The target is 2-amino-4-hydroxy-6-hydroxymethyldihydropteridine pyrophosphokinase from Idiomarina: MTNYYIGLGSNQQHPEHQLLQALQAIKQLPDSRLLAHSGFYQSAPMGPQDQPDYINAVAAVASTLAPFALLQQLQHIEQQQGRVRDRRWGERTLDLDILLSDAIVLRHPRLNIPHIGLTERDFALLPLLEIAPQARLPNGKALQAFTSTVPDYQLNMLISAAEIAQRLQESQ

The starting design is a 65-residue minibinder: MLRIIYRRFKDEEDAERELARLMERLDPSVQIVVEQISDDDDDDDDDWFVIRIRPLDDPDDDDDR

Here is the predicted structure of the unmutated complex.
Amino acid sequence: MTNYYIGLGSNQQHPEHQLLQALQAIKQLPDSRLLAHSGFYQSAPMGPQDQPDYINAVAAVASTLAPFALLQQLQHIEQQQGRVRDRRWGERTLDLDILLSDAIVLRHPRLNIPHIGLTERDFALLPLLEIAPQARLPNGKALQAFTSTVPDYQLNMLISAAEIAQRLQESQ
Amino acid sequence: MLRIIYRRFKDEEDAERELARLMERLDPSVQIVVEQISDDDDDDDDDWFVIRIRPLDDPDDDDDR
Repeated sequence: MTNYYIGLGSNQQHPEHQLLQALQAIKQLPDSRLLAHSGFYQSAPMGPQDQPDYINAVAAVASTLAPFALLQQLQHIEQQQGRVRDRRWGERTLDLDILLSDAIVLRHPRLNIPHIGLTERDFALLPLLEIAPQARLPNGKALQAFTSTVPDYQLNMLISAAEIAQRLQESQ
Repeated sequence: MLRIIYRRFKDEEDAERELARLMERLDPSVQIVVEQISDDDDDDDDDWFVIRIRPLDDPDDDDDR
């Protein structure tokens, strides 16, 4: 069993609702347990600036799923939430990424752990550090050390982790 | 005592199955490193999946690079 850190992002169709729904789906993953989640953050888009702002979060999951099995489960969640909007192709309503594992390093064309953008995106790095302030790269470098140089996507917390936890209980 | 294990696979599903088996009894003092490597120069058909186990206090990275 290892801890995985999963990045959540959405800029479509009520992004806060998309992330809440994704957290509920993550709680239902096979052979897994949701350990923690960050608050919800707003960030600027990476690409074209005419897109809506993103809402981002990070979740920690204890799992015995191997990396590609977990990836397949996360892709299934993305597809299920995308199907409510199957008339608007080319846009993704939800992005789920594996950012880091406590025990697994993966170097593969289809999946890298740590995620190649982990230290290059404040919307991945900072929410992860909210729930795992002692997290390290596989080479032993503390993720905290990257906070002074991580690119600025204008990250702001909108909803605290405590309020998200309350909303998750109410939305059963 | 930690044992360093190298396992090579041509089939990605076999590598994934072995990785899942290793994760069931994972010692918290180790990491599992999985990488796809080419066996020789430019032949795509020679890709291998390599699984290694290494101690956390002896990471695989090369800090002097």

The site has two neighbouring parts. The binder's second strand pairs with the target backbone from A103 to R107, close to the target loop around P138. The binder's first helix lies across target residues T64 to F68. All structures and binding outcomes here are computed predictions rather than measurements.

Problem: Up, down, or flat: how does M23K, in the binder's first helix, affect predicted binding?

Solution: Down, sharply. M23 nestles against target T64, L65, A66 and I104, and its backbone hydrogen-bonds to that of target M1. With lysine, the binder cannot be placed reliably, probably because burying a charge among these side chains is costly.

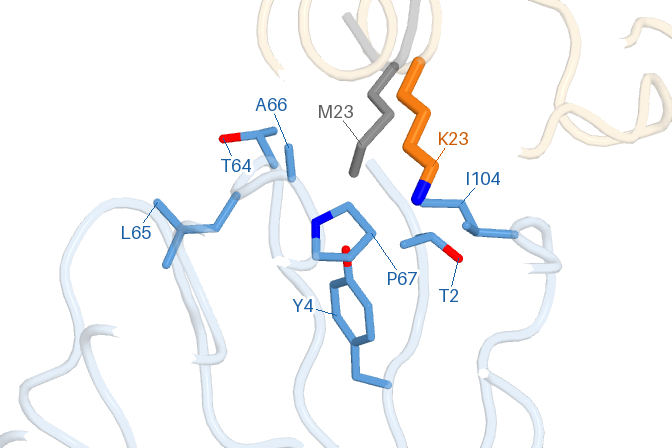
M23K is overlaid on the earlier pose near target T64 to P67 and I104, with the old side chain gray, the new one orange and target residues blue. Each close-up shows one of several predicted models, with close polar atoms joined by dashes; a bond that most other predictions lack is treated as absent in the text.

Problem: Can I order R25L, in the same helix, without worrying about losing binding?

Solution: No, predicted binding drops. R25 has no lasting contact with the target, yet the leucine variant docks uncertainly. The contacts do not explain this loss.

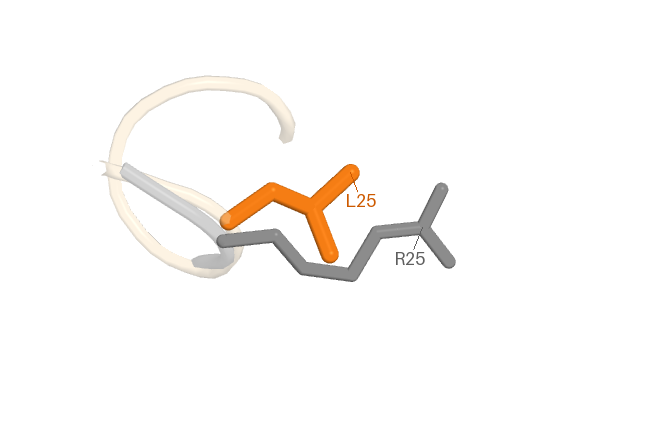
R25L is shown, with no target residue near enough to draw.

Problem: What is the expected binding outcome of E12I, earlier in that helix?

Solution: Probably improved binding. E12 hydrogen-bonds to target H108 and forms a salt bridge with target R110. Isoleucine trades both for packing against target F68, while binder E16 gains a hydrogen bond to the backbone of target A69. A nonpolar partner for the aromatic ring may seat the helix better. E12I joins the running best.

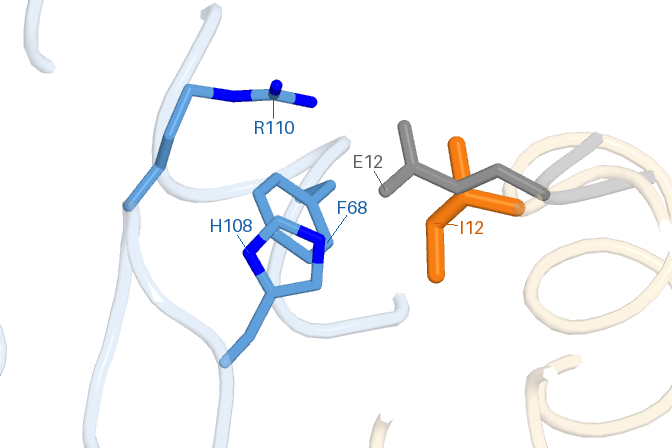
E12I is shown with target F68, H108 and R110.

Problem: How does Q31F, in the binder's second strand, change binding?

Solution: It erodes predicted binding. Q31 rests against target P138, and with phenylalanine no dependable binding arrangement emerges. Aromatic rings often pack well on proline, but this spot may need something slimmer or more polar.

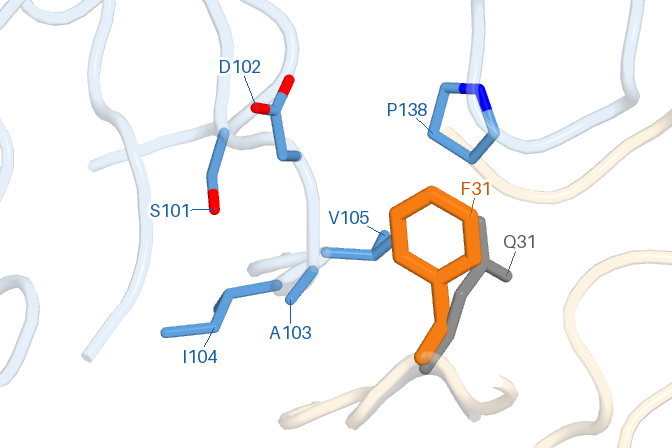
Q31F is shown with target S101 to V105 and P138.

Problem: Does I12S bring about stronger binding than that of the running best?

Solution: No, modelled binding weakens. Serine gives up the packing on target F68 and only grazes target H108. Binder E16 also loses its contact with target A66 and its hydrogen bonds to the target backbone at F68 and A69. This supports the idea that nonpolar packing at position 12 steadies the next helical turn.

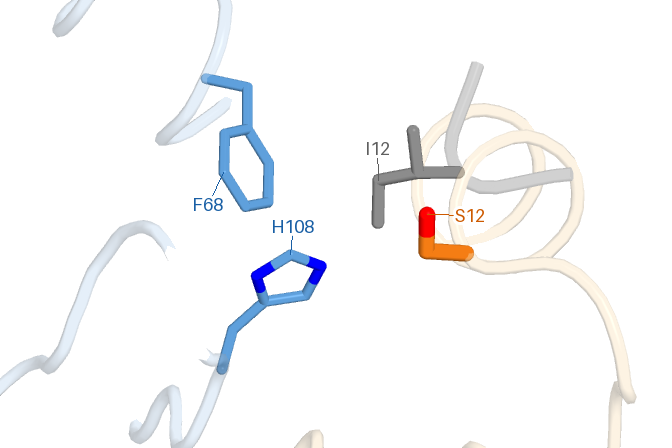
I12S is shown with target F68 and H108.

Problem: Up, down, or flat: where does L26I, in the loop after the binder's helix, send predicted binding?

Solution: Down. L26 brushes target M1 and A103, whereas isoleucine packs against A103 alone. That small shift offers no clear reason for the decline.

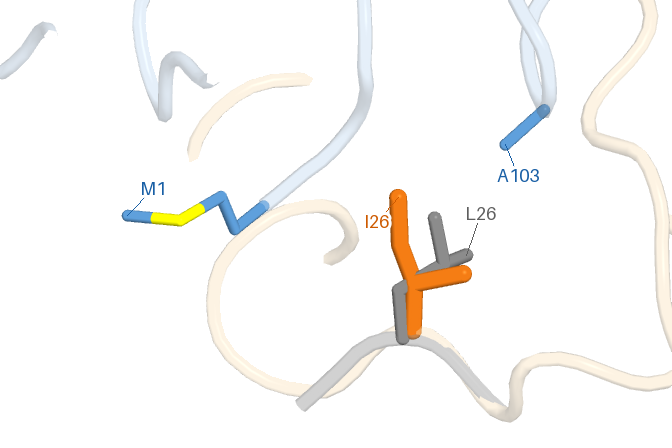
L26I is shown with target M1 and A103.

Problem: Can I order the helix mutations E16R and A20L together without risking binding?

Solution: No, binding is predicted to fall steeply, and the binder's placement becomes uncertain. E16 packs against target A66 and F68 and accepts hydrogen bonds from the backbone of F68 and A69, a role arginine's side chain cannot fill. A20 lies just within reach of target A66, where leucine might crowd. Either mutation could be responsible.

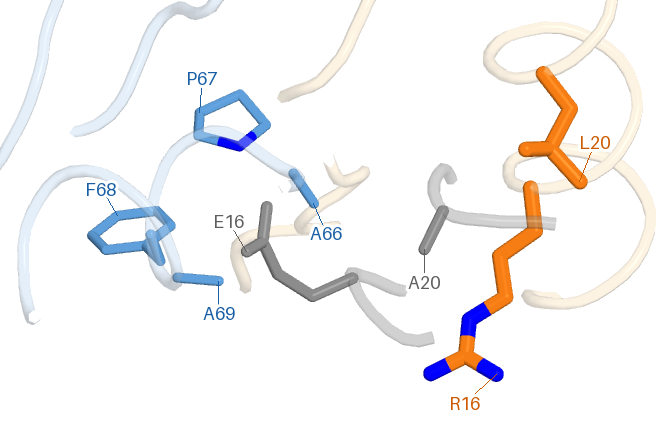
E16R and A20L are overlaid on the earlier pose beside target A66 to A69.

Problem: What binding outcome should we expect from I32A, in the second strand?

Solution: Probably much diminished binding. I32 pairs through its backbone with target A103 and V105, and the variant finds no convincing fit. Alanine has the same backbone groups, so the loss may reflect its smaller bulk and weaker preference for strands.

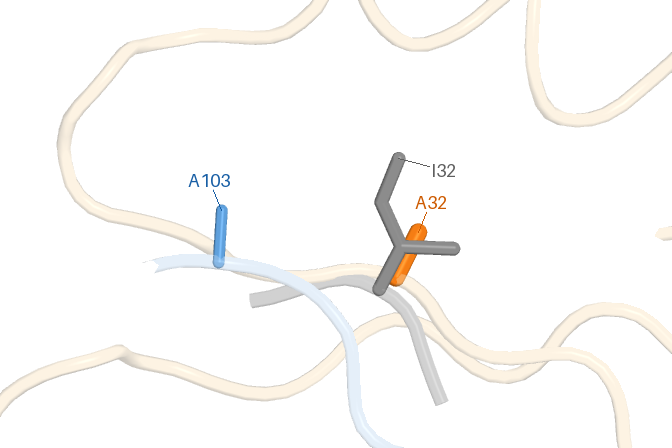
I32A is overlaid on the earlier pose beside target A103.

Problem: Briefly, how does the helix mutation A20Y change binding to the target?

Solution: It severely erodes predicted binding. Alanine only skims target A66, and tyrosine leaves the complex poorly defined. The gap between helix and target probably has no room for a large ring.

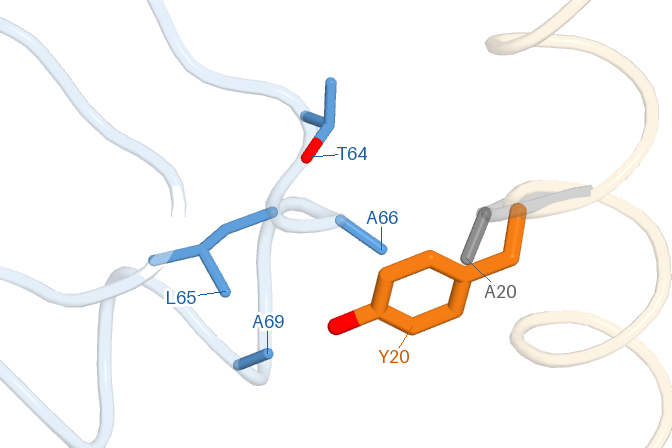
A20Y is shown with target T64, L65, A66 and A69.

Problem: Does I32M give stronger binding than the running best?

Solution: No, computed binding weakens greatly. The pairing with target A103 and V105 is no longer modelled with confidence. Since both alanine and the larger methionine fare badly, isoleucine's branched, strand-favoring shape seems to matter more than bulk alone.

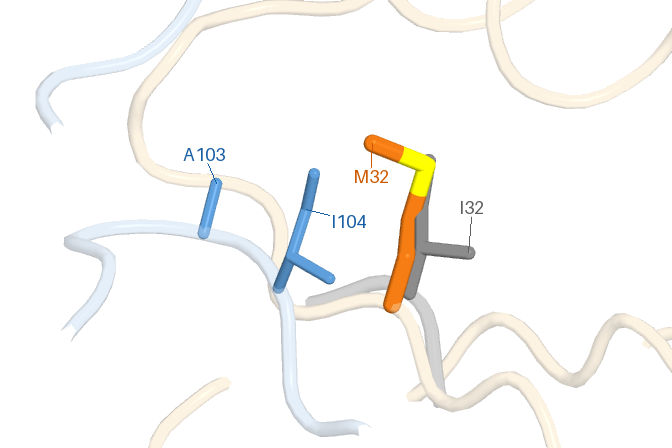
I32M is shown with target A103 and I104.

Problem: Up, down, or flat: how does V33L, next along the strand, affect predicted binding?

Solution: Down. Both side chains lean on target V105, so the contacts leave the result unexplained. Valine's branching next to the backbone may suit the strand better.

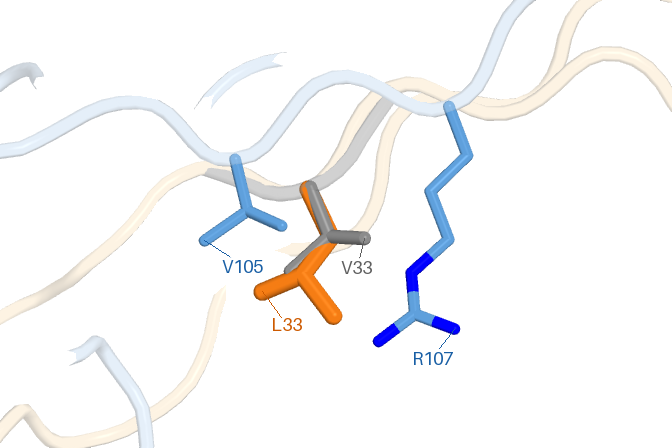
V33L is shown with target V105 and R107.

Problem: Can I order Q36F, farther along that strand, without fear of losing binding?

Solution: Yes, binding is predicted to improve. Phenylalanine gives up glutamine's hydrogen bond to target H108 but keeps the backbone bond to target R107 and the packing on H108 and P109. A flat aromatic face plausibly fits those two rings better. Q36F joins I12 in the running best.

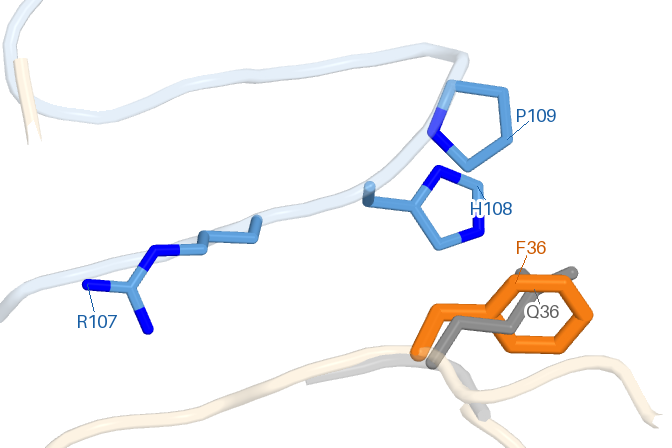
Q36F is shown with target R107, H108 and P109.

Problem: What is the expected outcome of V34A in the second strand with D57N in the binder's tail loop?

Solution: Probably unchanged binding. Alanine keeps the backbone bonds to target V105 and R107 but loses valine's packing on target L106, and binder L19 slips off target A66. Position 57 touches target G140 either way. The lost packing may be dispensable, or the mutations may offset each other. Neither is kept.

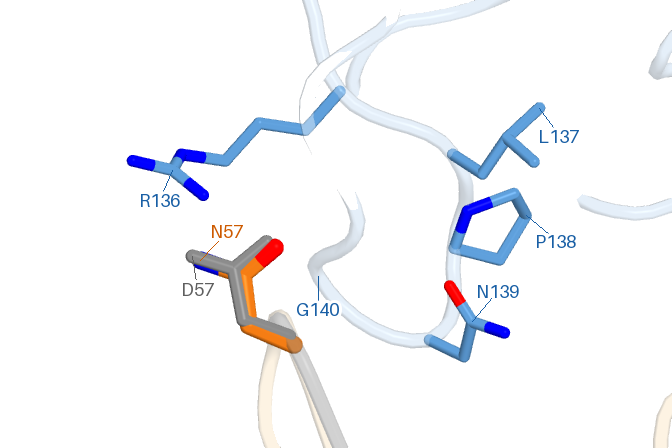
D57N is shown with target R136 to G140.

Problem: In short, how do E16R and the third-strand mutation R54Y together change binding?

Solution: They badly erode predicted binding, leaving no trustworthy pose. E16R removes the carboxylate that bonds to the target backbone at F68 and A69, while R54Y removes a positive charge near target R107. This pair alone cannot tell us which does the damage.

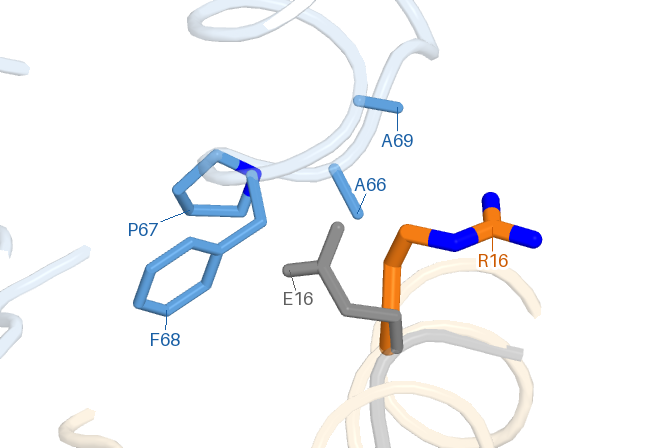
E16R is overlaid on the earlier pose near target A66 to A69.

Problem: Does R54Y alone bring about stronger binding than that of the running best?

Solution: No, predicted binding is far weaker. Relieving repulsion with target R107 sounds helpful, and binder R52 also ceases to sit near that charge. But tyrosine makes no stable target contact, and binder Q31 trades its packing on target A103 and its hydrogen bond to the P138 backbone for packing on target V105 and P138. R54 may therefore help position its neighbours. This mutation could account for the previous loss, so the effect of E16R itself remains unknown.

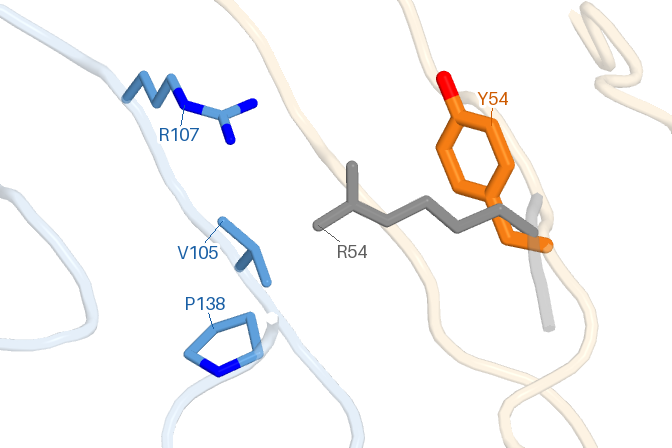
R54Y is shown with target V105, R107 and P138.

Problem: Up, down, or flat: how do E35D in the second strand and D64F in the tail affect predicted binding?

Solution: Flat. Aspartate keeps the salt bridge to target R107 but loses glutamate's packing there. D64 hardly reaches target N139, whereas phenylalanine lies against target V105, P114 and P138, and binder D57 gains a backbone bond to P138. Added contacts need not bring a net gain, and neither mutation is carried forward.

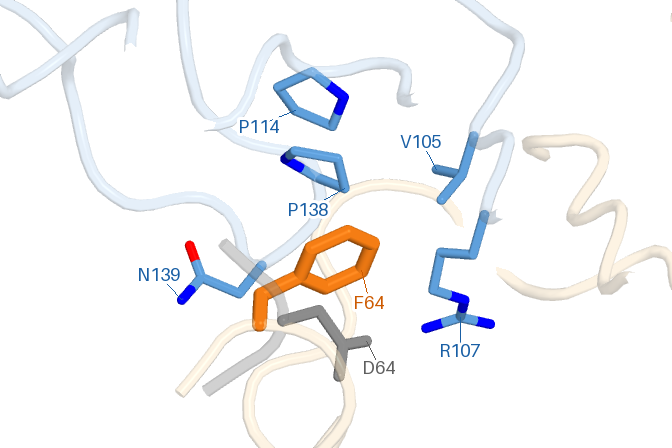
D64F is shown with target V105, R107, P114, P138 and N139.

Problem: Can I order L19V in the helix with D58Y in the tail without worrying about binding?

Solution: Yes, modelled binding improves. Valine keeps leucine's contact with target A66 but releases P67, and binder M23 gains packing on target T2. D58 has no steady partner, whereas Y58 and its neighbour D57 both form backbone bonds with target P138. The gain could come from the helix, the tail or both, and both mutations enter the running best.

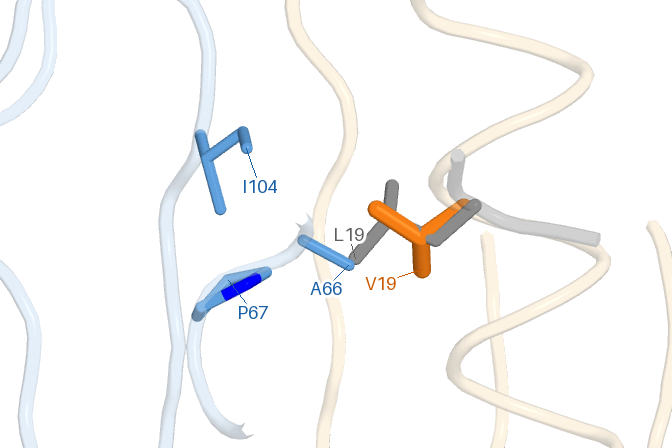
L19V is shown with target A66, P67 and I104.

Problem: What is the expected binding outcome of M23K on this new background?

Solution: Probably greatly diminished binding. M23 now sits among target T2, T64, L65 and I104, still bonded to the backbone of target M1. Lysine again leaves the docking unresolved, suggesting that gains elsewhere cannot pay for a charge here.

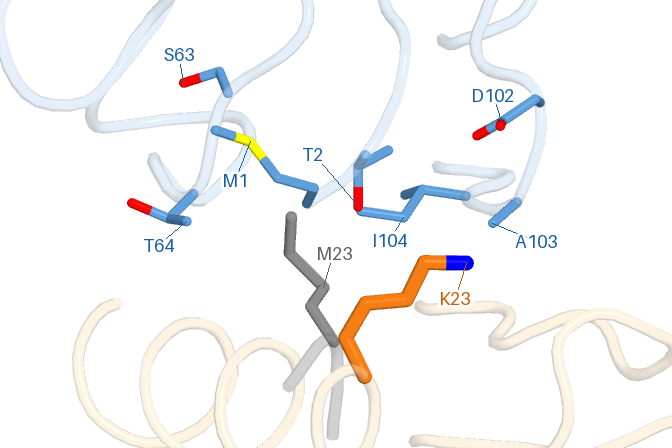
M23K is shown with target M1, T2, S63, T64 and D102 to I104.

Problem: How does M23R change binding?

Solution: It erodes predicted binding heavily. Methionine's packing around target L65 and I104 gives way to an uncertain fit. Arginine is longer than lysine and spreads its charge more widely, but this patch appears to suit neither.

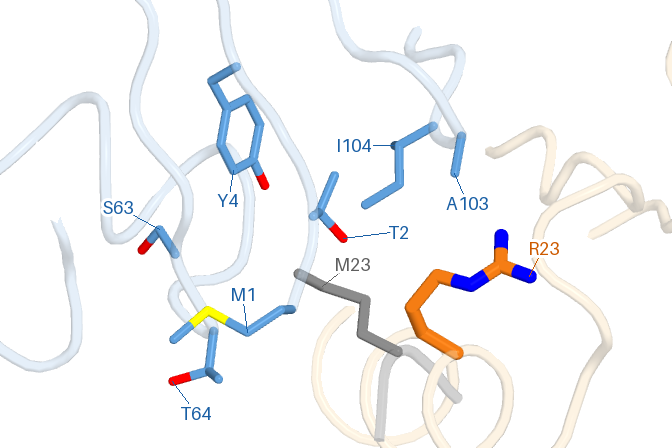
M23R is shown with target M1, T2, Y4, S63, T64, A103 and I104.

The best design overall carries E12I, L19V, Q36F and D58Y, and is predicted to bind far better than the start, with a confidently modelled interface: MLRIIYRRFKDIEDAEREVARLMERLDPSVQIVVEFISDDDDDDDDDWFVIRIRPLDYPDDDDDR

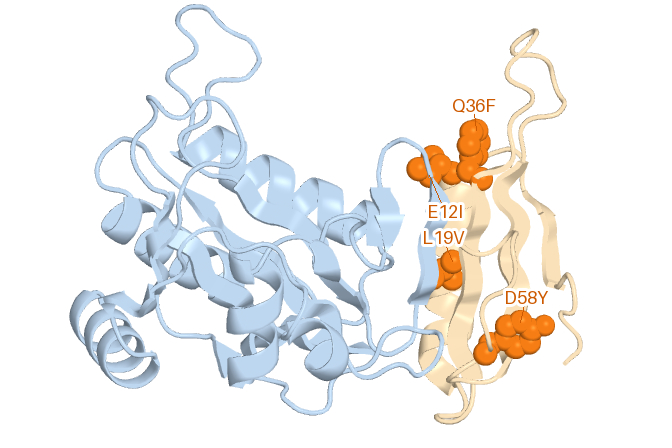
The final complex shows the target in pale blue, the binder in pale orange and the side chains that differ from the start as orange spheres.

What does this target want from a binder? Along the binder's helix, the predictions favor nonpolar I12 against target F68, a small residue at position 20, and uncharged M23 against target L65 and I104. Binder E16 supplies hydrogen bonds to the target backbone at F68 and A69, though its contribution is never isolated.

Along the paired strand, they favor glutamine at 31, the branched I32 and V33, and aromatic F36 against target H108 and P109. Binder V19 and Y58 are favored as a pair, with the tail's backbone meeting target P138.

The predictions argue against positive charge at binder position 23, large rings at 20 or 31, and serine at 12. They also counsel care in replacing binder R25, L26 or R54, whose value is not apparent from their contacts.